Minibinder variants against an archaeal NifU domain protein

A phenylalanine on one of the target's helices stood out at this site, touched by both helices of a 64-residue minibinder. The target was an archaeal NIF system FeS cluster assembly NifU C-terminal domain-containing protein. All structures and outcomes here were computed rather than measured, and real binding may differ.

Target: MDDDILEQYRREAAAAMEVEAQRRIAESSDLELDERLRNTSLYEIEDLVPALLARLGQVRAALDGHGGGIAVTSSEQKEDGLHLVLDLTGACLSCGAAPGTLQGVKDDLENDDEIAKISFCASLLDTFDDLGREFILAHGQVDFV

Starting binder: SRLKREAAALWQELVQLFISLAIKVDDLGEEEAAEERRRFLREFRAILREFKRVLREIEREARQ

Co-folded model of the target and the binder:
Amino acid sequence: MDDDILEQYRREAAAAMEVEAQRRIAESSDLELDERLRNTSLYEIEDLVPALLARLGQVRAALDGHGGGIAVTSSEQKEDGLHLVLDLTGACLSCGAAPGTLQGVKDDLENDDEIAKISFCASLLDTFDDLGREFILAHGQVDFV
Amino acid sequence: SRLKREAAALWQELVQLFISLAIKVDDLGEEEAAEERRRFLREFRAILREFKRVLREIEREARQ
Repeated sequence: MDDDILEQYRREAAAAMEVEAQRRIAESSDLELDERLRNTSLYEIEDLVPALLARLGQVRAALDGHGGGIAVTSSEQKEDGLHLVLDLTGACLSCGAAPGTLQGVKDDLENDDEIAKISFCASLLDTFDDLGREFILAHGQVDFV
Repeated sequence: SRLKREAAALWQELVQLFISLAIKVDDLGEEEAAEERRRFLREFRAILREFKRVLREIEREARQ
């Protein structure tokens, strides 16, 4: 297949998935609250979870769809910003998609200037199959604590 | 560089495959979800193989 044609198909498929993810997020969330939370400093927020969810891109559709979520197990403010240790909650752990979900959460949240590092509870590794562990440990940019 | 951009794009495709799987199976029954997981595994392995190839090329060029 021509490389230019293949690249175009990949780009169109990614755009279509992003549209579907945004549609699902809009159906399941309060967009005005999300916008307010995105514009509020994380240092001024006591319950970080809604503010972290508001900052997620399409990976939020994966969390919302499975009745899943995130939990903050520790939060530490350092000189370079917030260092957060997160856990996944709910049915997302059982669908086989968790390794990509962790990476997507890390990538989206570390775009925020106030967040310096996202790490995950090491116990999550026990929920992955062999391919998921290879993906996240050998190639991923996610740290486990 | 071109190889680093290619690697980043392939990595993003791998992450997106997991997210797409989660979204798709949410609406499916058990048999349909199993078929979607099989399709996911085939695509994932193919893209992972290509990603590893590009990483080896980046390493080779860095040693030059």

That phenylalanine, target Phe135, initially met binder Trp11, Leu14 and Phe18 from helix 1 and Phe44 from helix 2. Helix 1 continued past target Gln58 and Ala62 toward Arg24. Each variant was made from, and compared with, the best design so far, called the reference.

1. Relative to the starting design, I23K was predicted to bind worse. Binder Ile23, on helix 1, had nestled against target Met17, Arg24 and Ala61, whereas the lysine variant could not be placed reliably. A positive charge probably suited neither the nonpolar surface nor the neighbouring arginine.

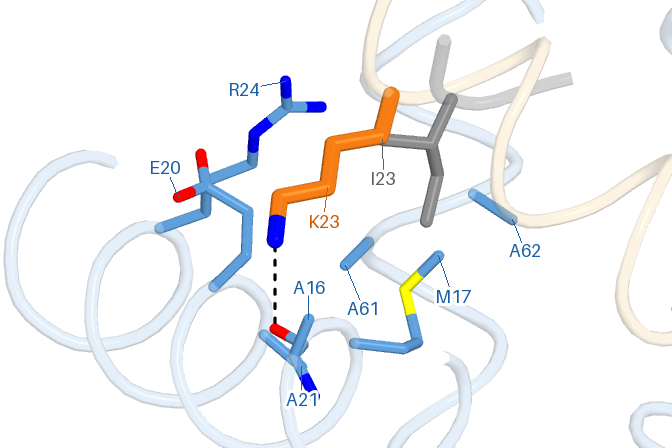
I23K near target Met17, Arg24 and Ala61, with the old side chain in gray, the new one in orange and target residues in blue. These views use one predicted model apiece and draw its polar contacts as dashes; a bond that most other predictions lack is treated as absent in the text.

2. With the starting design as the baseline, D26Q greatly raised predicted affinity and became the reference. Binder Asp26 had formed a salt bridge with target Arg24. Glutamine hydrogen-bonded to both that arginine and the target's Ala61 backbone, plausibly helped by its longer reach and donor group. Binder Ile23 also gained contact with target Ala62, while binder Ala22 lost its backbone hydrogen bond to target His66.

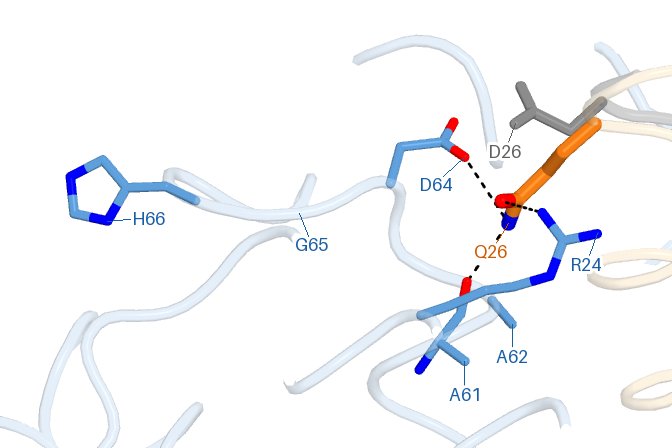
D26Q beside target Arg24, Ala61, Ala62 and Gly65.

3. In variant F18I with F44W, modelled binding was greatly diminished. Binder Phe18 had covered target Ala97, Pro99, Gly100 and Phe135, and binder Phe44 had rested on target Leu131 and Phe135. No dependable arrangement emerged for the variant. Removing one ring and enlarging the other may have spoiled the fit, but the effects could not be separated.

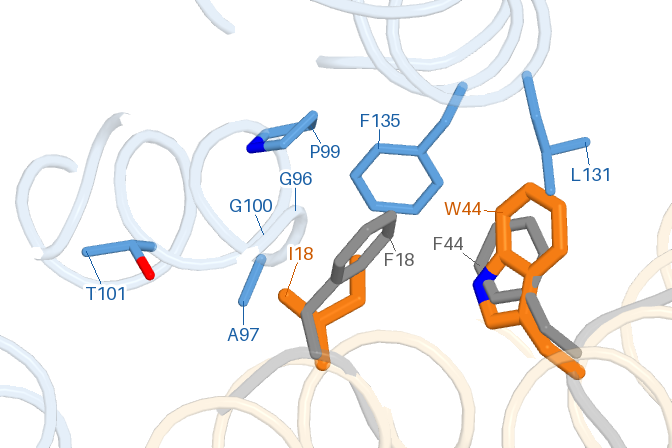
F18I and F44W overlaid on the reference pose, near target Ala97, Pro99, Leu131 and Phe135.

4. Relative to the reference, Q26E was expected to bind far worse. Glutamate restored the salt bridge with target Arg24 but lost the hydrogen bond to the target's Ala61 backbone, and binder Ile23 left target Ala62. Glutamate matches glutamine in length, so the amide's ability to donate a hydrogen bond seemed more important than reach or charge.

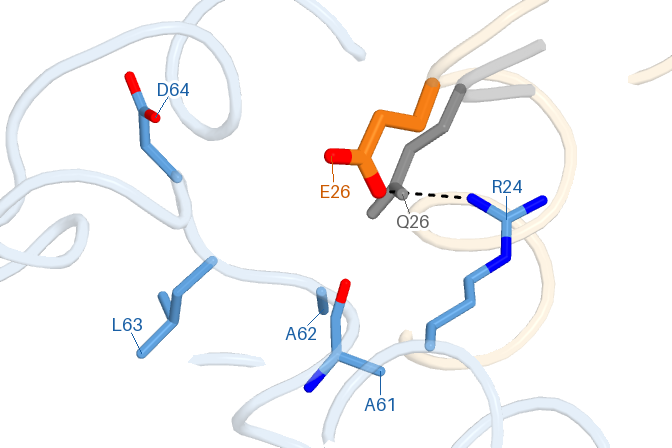
Q26E beside target Arg24, Ala61 and Ala62.

5. Against the reference, F18H with L48Y raised computed affinity, and both were carried forward. Binder His18 kept the phenylalanine's contacts. On helix 2, Leu48 had only grazed the target, whereas Tyr48 lay against target Leu131, Glu134, Phe135 and His139, hydrogen-bonding to Glu134 and His139. Binder Leu21 also met target Ala97. The tyrosine's ring and hydroxyl offered a plausible explanation, although neither substitution was tested alone.

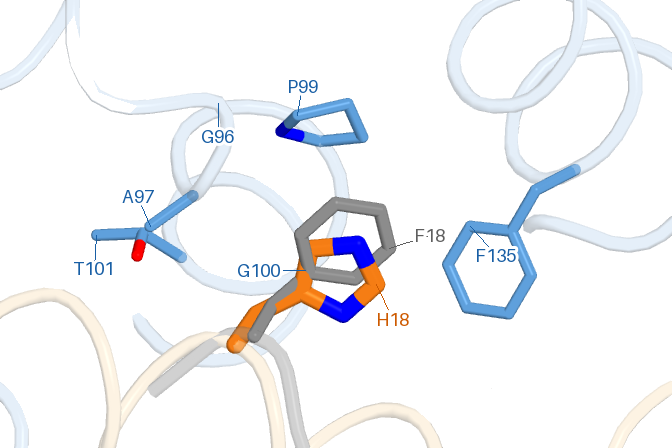
F18H among target Ala97, Pro99, Gly100 and Phe135.

6. In variant I23L, predicted binding was diminished. Leucine retained target Met17, Arg24 and Ala61 and added a backbone hydrogen bond to Arg24, but lost Ala62. Binder Ile19 and Lys24 parted from target Gln58 and Met17, respectively, while binder Gln16 reached that methionine. Side-chain shape apparently mattered here as well as hydrophobicity.

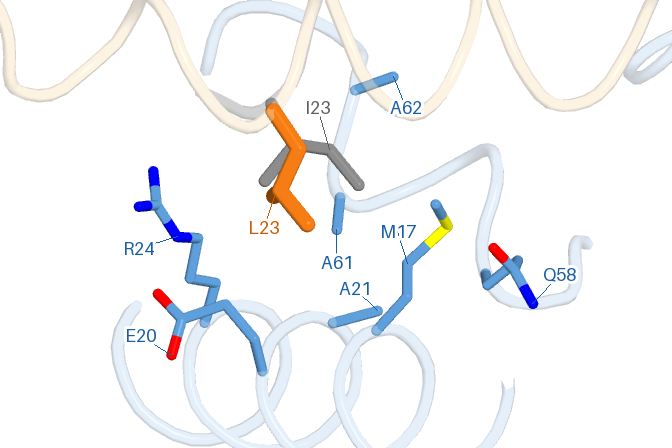
I23L among target Met17, Arg24, Ala61 and Ala62.

7. Compared with the reference, I19Y with F44Y was predicted to bind far worse. Both tyrosines kept their predecessors' contacts, and binder Tyr19 also reached target Gly104. However, binder Ile23 lost target Ala62, and binder Tyr48 lost target Leu131 and Phe135. Extra bulk at either position may have unsettled the neighbouring packing.

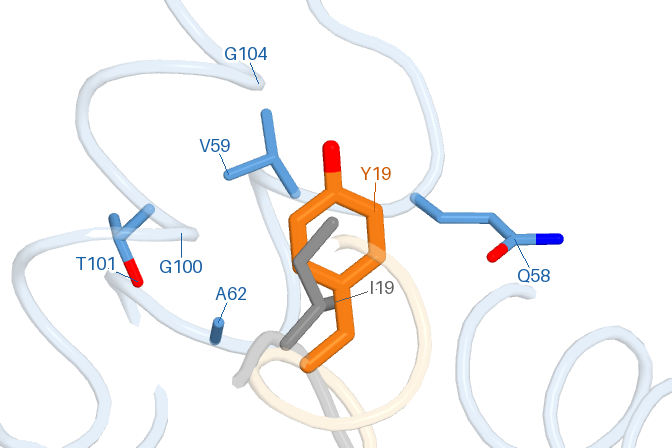
I19Y near target Gln58, Val59 and Gly104.

8. V25L kept expected affinity near baseline and was not retained. Both valine and leucine, late in binder helix 1, leaned on target Cys95. This contact seemed to accommodate a larger aliphatic group without benefiting from it.

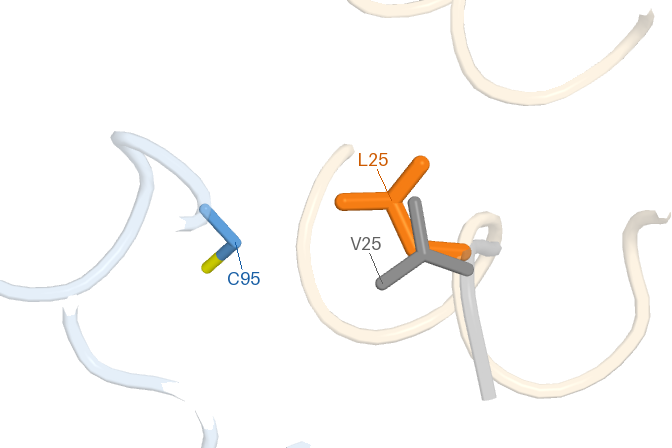
V25L beside target Cys95.

9. In variant Q12K with I47K, modelled binding was essentially preserved, and the reference stood. Binder Gln12 and Ile47 had only skimmed target Asp107 and Arg10, respectively, and neither lysine found a lasting partner. Binder Ile19 lost target Gln58. Both substituted positions were probably peripheral enough to leave a charge in solvent.

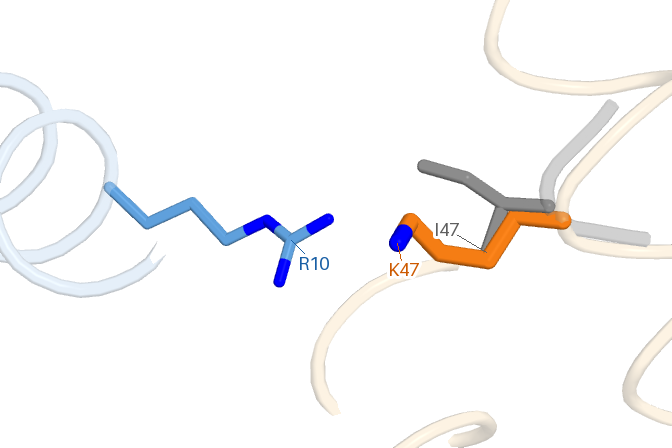
I47K near target Arg10.

10. Relative to the reference, H18Y with L21F was expected to bind about the same and was not kept. Binder Tyr18 covered the same target residues as histidine, and binder Phe21 still touched target Ala97. Position 18 appeared to accept several flat rings, while the added bulk found no new partners.

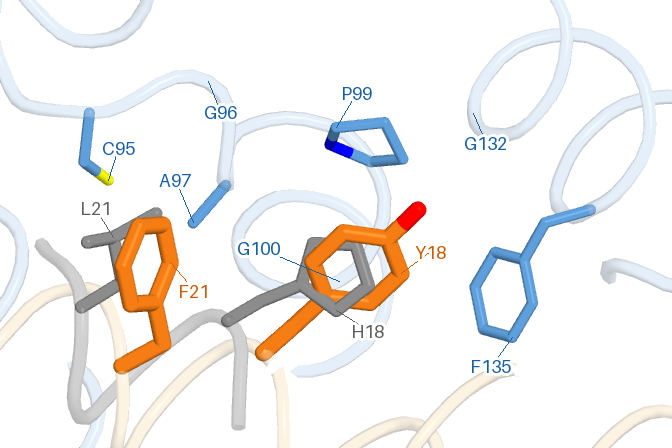
H18Y and L21F near target Ala97, Pro99, Gly100 and Phe135.

11. With the reference as the baseline, I19T with A22R sharply lowered predicted affinity. Binder Ile19 had sat against target Gln58 and Val59, and binder Ala22 against target Ala62. The variant's placement was uncertain. Threonine offers less nonpolar surface and arginine needs far more room than alanine, so either could have disrupted this closely fitted stretch.

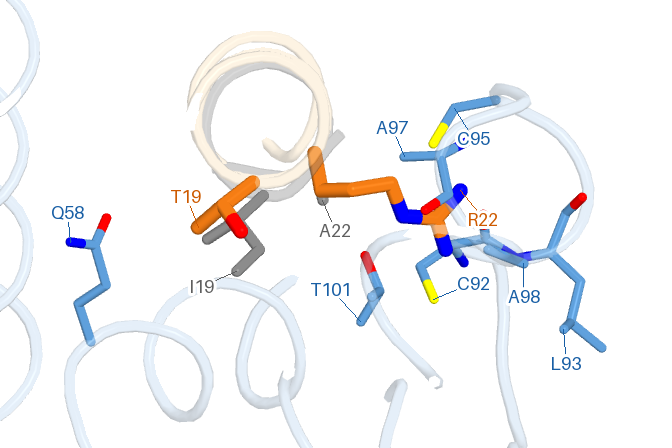
I19T and A22R overlaid on the reference pose, with target Gln58, Cys95, Ala97 and Thr101.

12. In variant R37K, computed binding was roughly preserved, and arginine stayed. Binder Arg37, on helix 2, had hydrogen-bonded to the backbone of target Cys95, whereas lysine merely brushed Cys95 and Gly96. That bond probably contributed little.

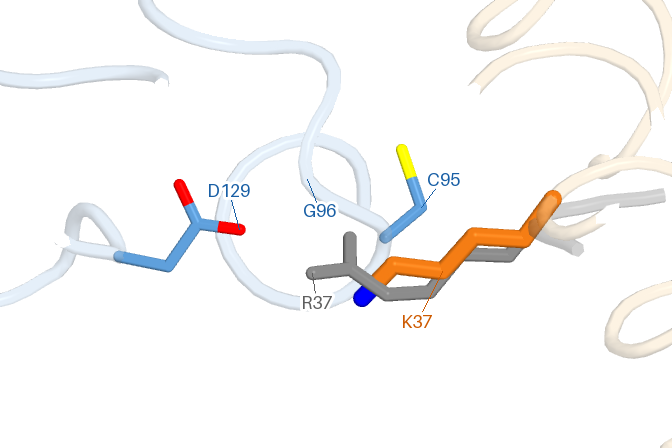
R37K near target Cys95, Gly96 and Asp129.

13. Relative to the reference, L14H with L41F was predicted to bind far worse. Binder His14 still touched target Phe135, and binder Phe41 reached target Asp129. Binder Phe44 and Phe51 gained contacts too, but binder His18 lost target Phe135, binder Leu21 lost target Ala97, and binder Tyr48 lost its hydrogen bond to target His139. Polarity at 14 or bulk at 41 may have shifted the interface.

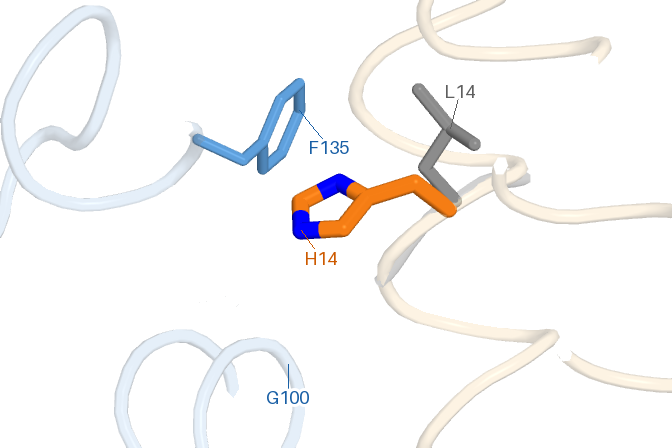
L14H beside target Gly100 and Phe135.

14. L14M left modelled affinity around baseline and was not adopted. Methionine rested on target Phe135 just as binder Leu14 had, suggesting that either nonpolar chain could cover the ring.

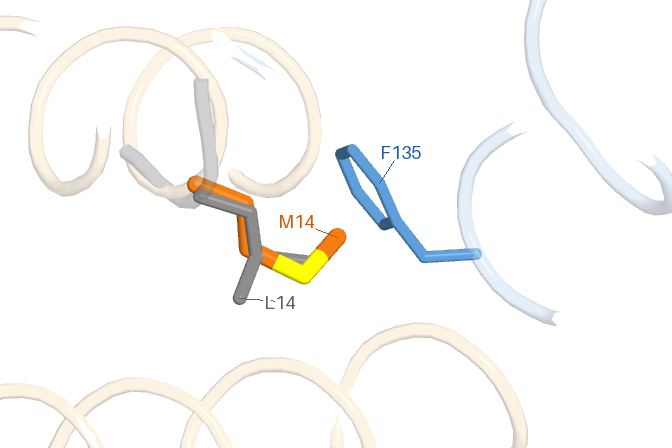
L14M beside target Phe135.

15. In variant L14I with F44L, expected binding was diminished. Binder Ile14 stayed on target Phe135, but binder Leu44 touched only target Leu131, giving up Phe135. Losing the contact between the two rings was a plausible cause, though altered branching at 14 could also have contributed.

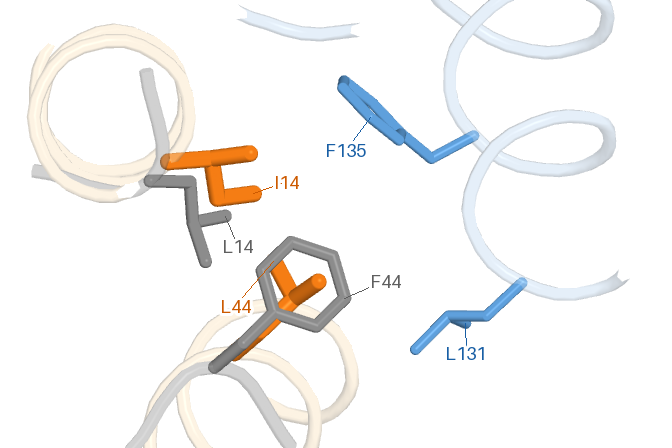
L14I and F44L near target Leu131 and Phe135.

16. Compared with the reference, L21R was predicted to bind worse. Binder Leu21 had covered target Ala97, while arginine made no persistent contact. The alanine's methyl group probably favored a nonpolar neighbour, consistent with the earlier tolerance of phenylalanine.

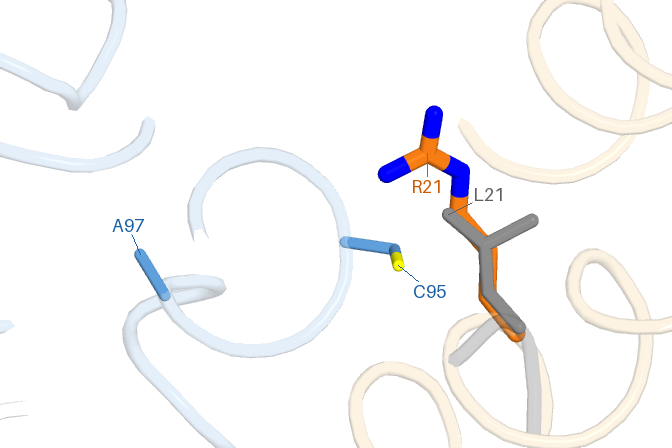
L21R near target Cys95 and Ala97.

17. Against the reference, W11F with E13A raised predicted affinity, and both were carried forward. Binder Phe11 kept the tryptophan's contacts with target Gln103, Phe135, His139 and Gly140. Binder Ala13 gave up the glutamate's salt bridge to target Arg10, and the bridge from binder Lys52 to target Glu134 also disappeared. These contacts did not explain the gain, and neither substitution was isolated.

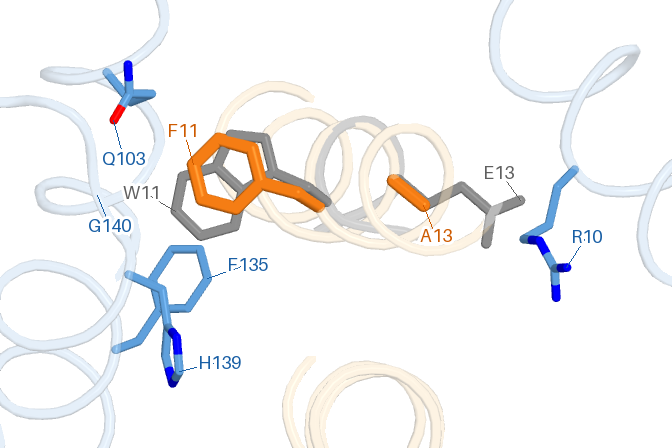
W11F and E13A with target Arg10, Gln103, Phe135 and His139.

18. In variant F51L, modelled binding was about preserved, and the reference was unchanged. Binder Phe51, on helix 2, had lain against target His139, which leucine scarcely reached. The salt bridge from binder Lys52 to target Glu134 returned, perhaps offsetting the loss.

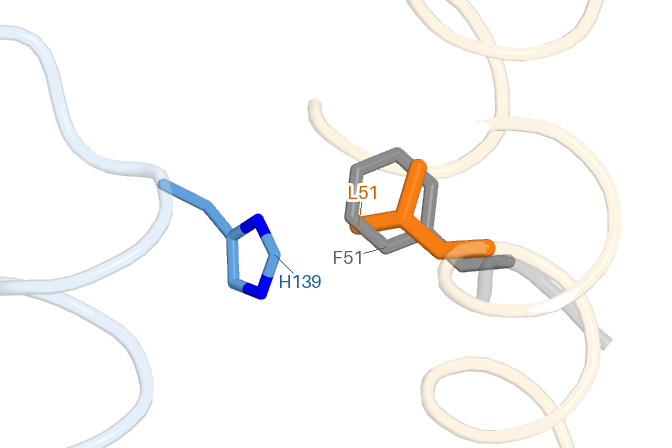
F51L beside target His139.

The best design overall was variant 17, which carried W11F, E13A, F18H, D26Q and L48Y. It was predicted to bind far better than the start, with a confidently modelled interface.

Final binder: SRLKREAAALFQALVQLHISLAIKVQDLGEEEAAEERRRFLREFRAIYREFKRVLREIEREARQ

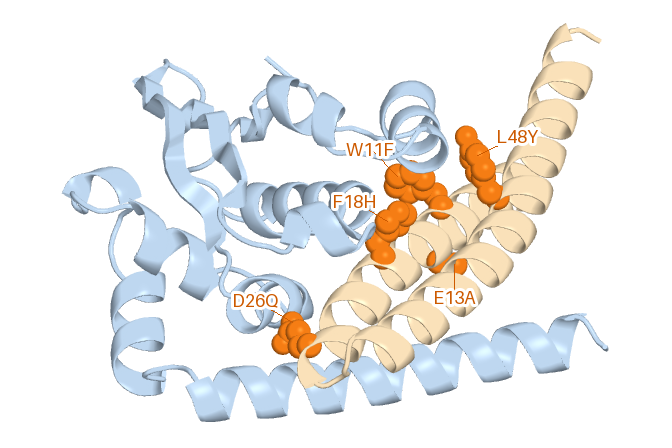
The final complex, with the target in pale blue, the binder in pale orange and side chains that differ from the start as orange spheres.

Around target Phe135, the predictions favored a cluster of rings and nonpolar side chains on the binder: phenylalanine at 11 and 44, leucine or methionine at 14, a flat ring at 18, and a tyrosine at 48 able to hydrogen-bond to target His139. Most of these preferences came from paired substitutions. Further along helix 1, the predictions favored a nonpolar residue at 21, isoleucine at 23 and glutamine at 26, which in the final model hydrogen-bonded to the backbone of target Ala61 and Ala62. Binder Ile19 and Ala22 seemed best left alone, whereas positions 12, 25, 37, 47 and 51 tolerated the substitutions tried.

Salt bridges to target Arg10 and Glu134 appeared dispensable. The predictions argued against an acid at binder position 26 and a positive charge at 21 or 23. Less certainly, they also disfavored a polar residue at 14, a bulky one at 22, and the replacements tried for binder Phe44.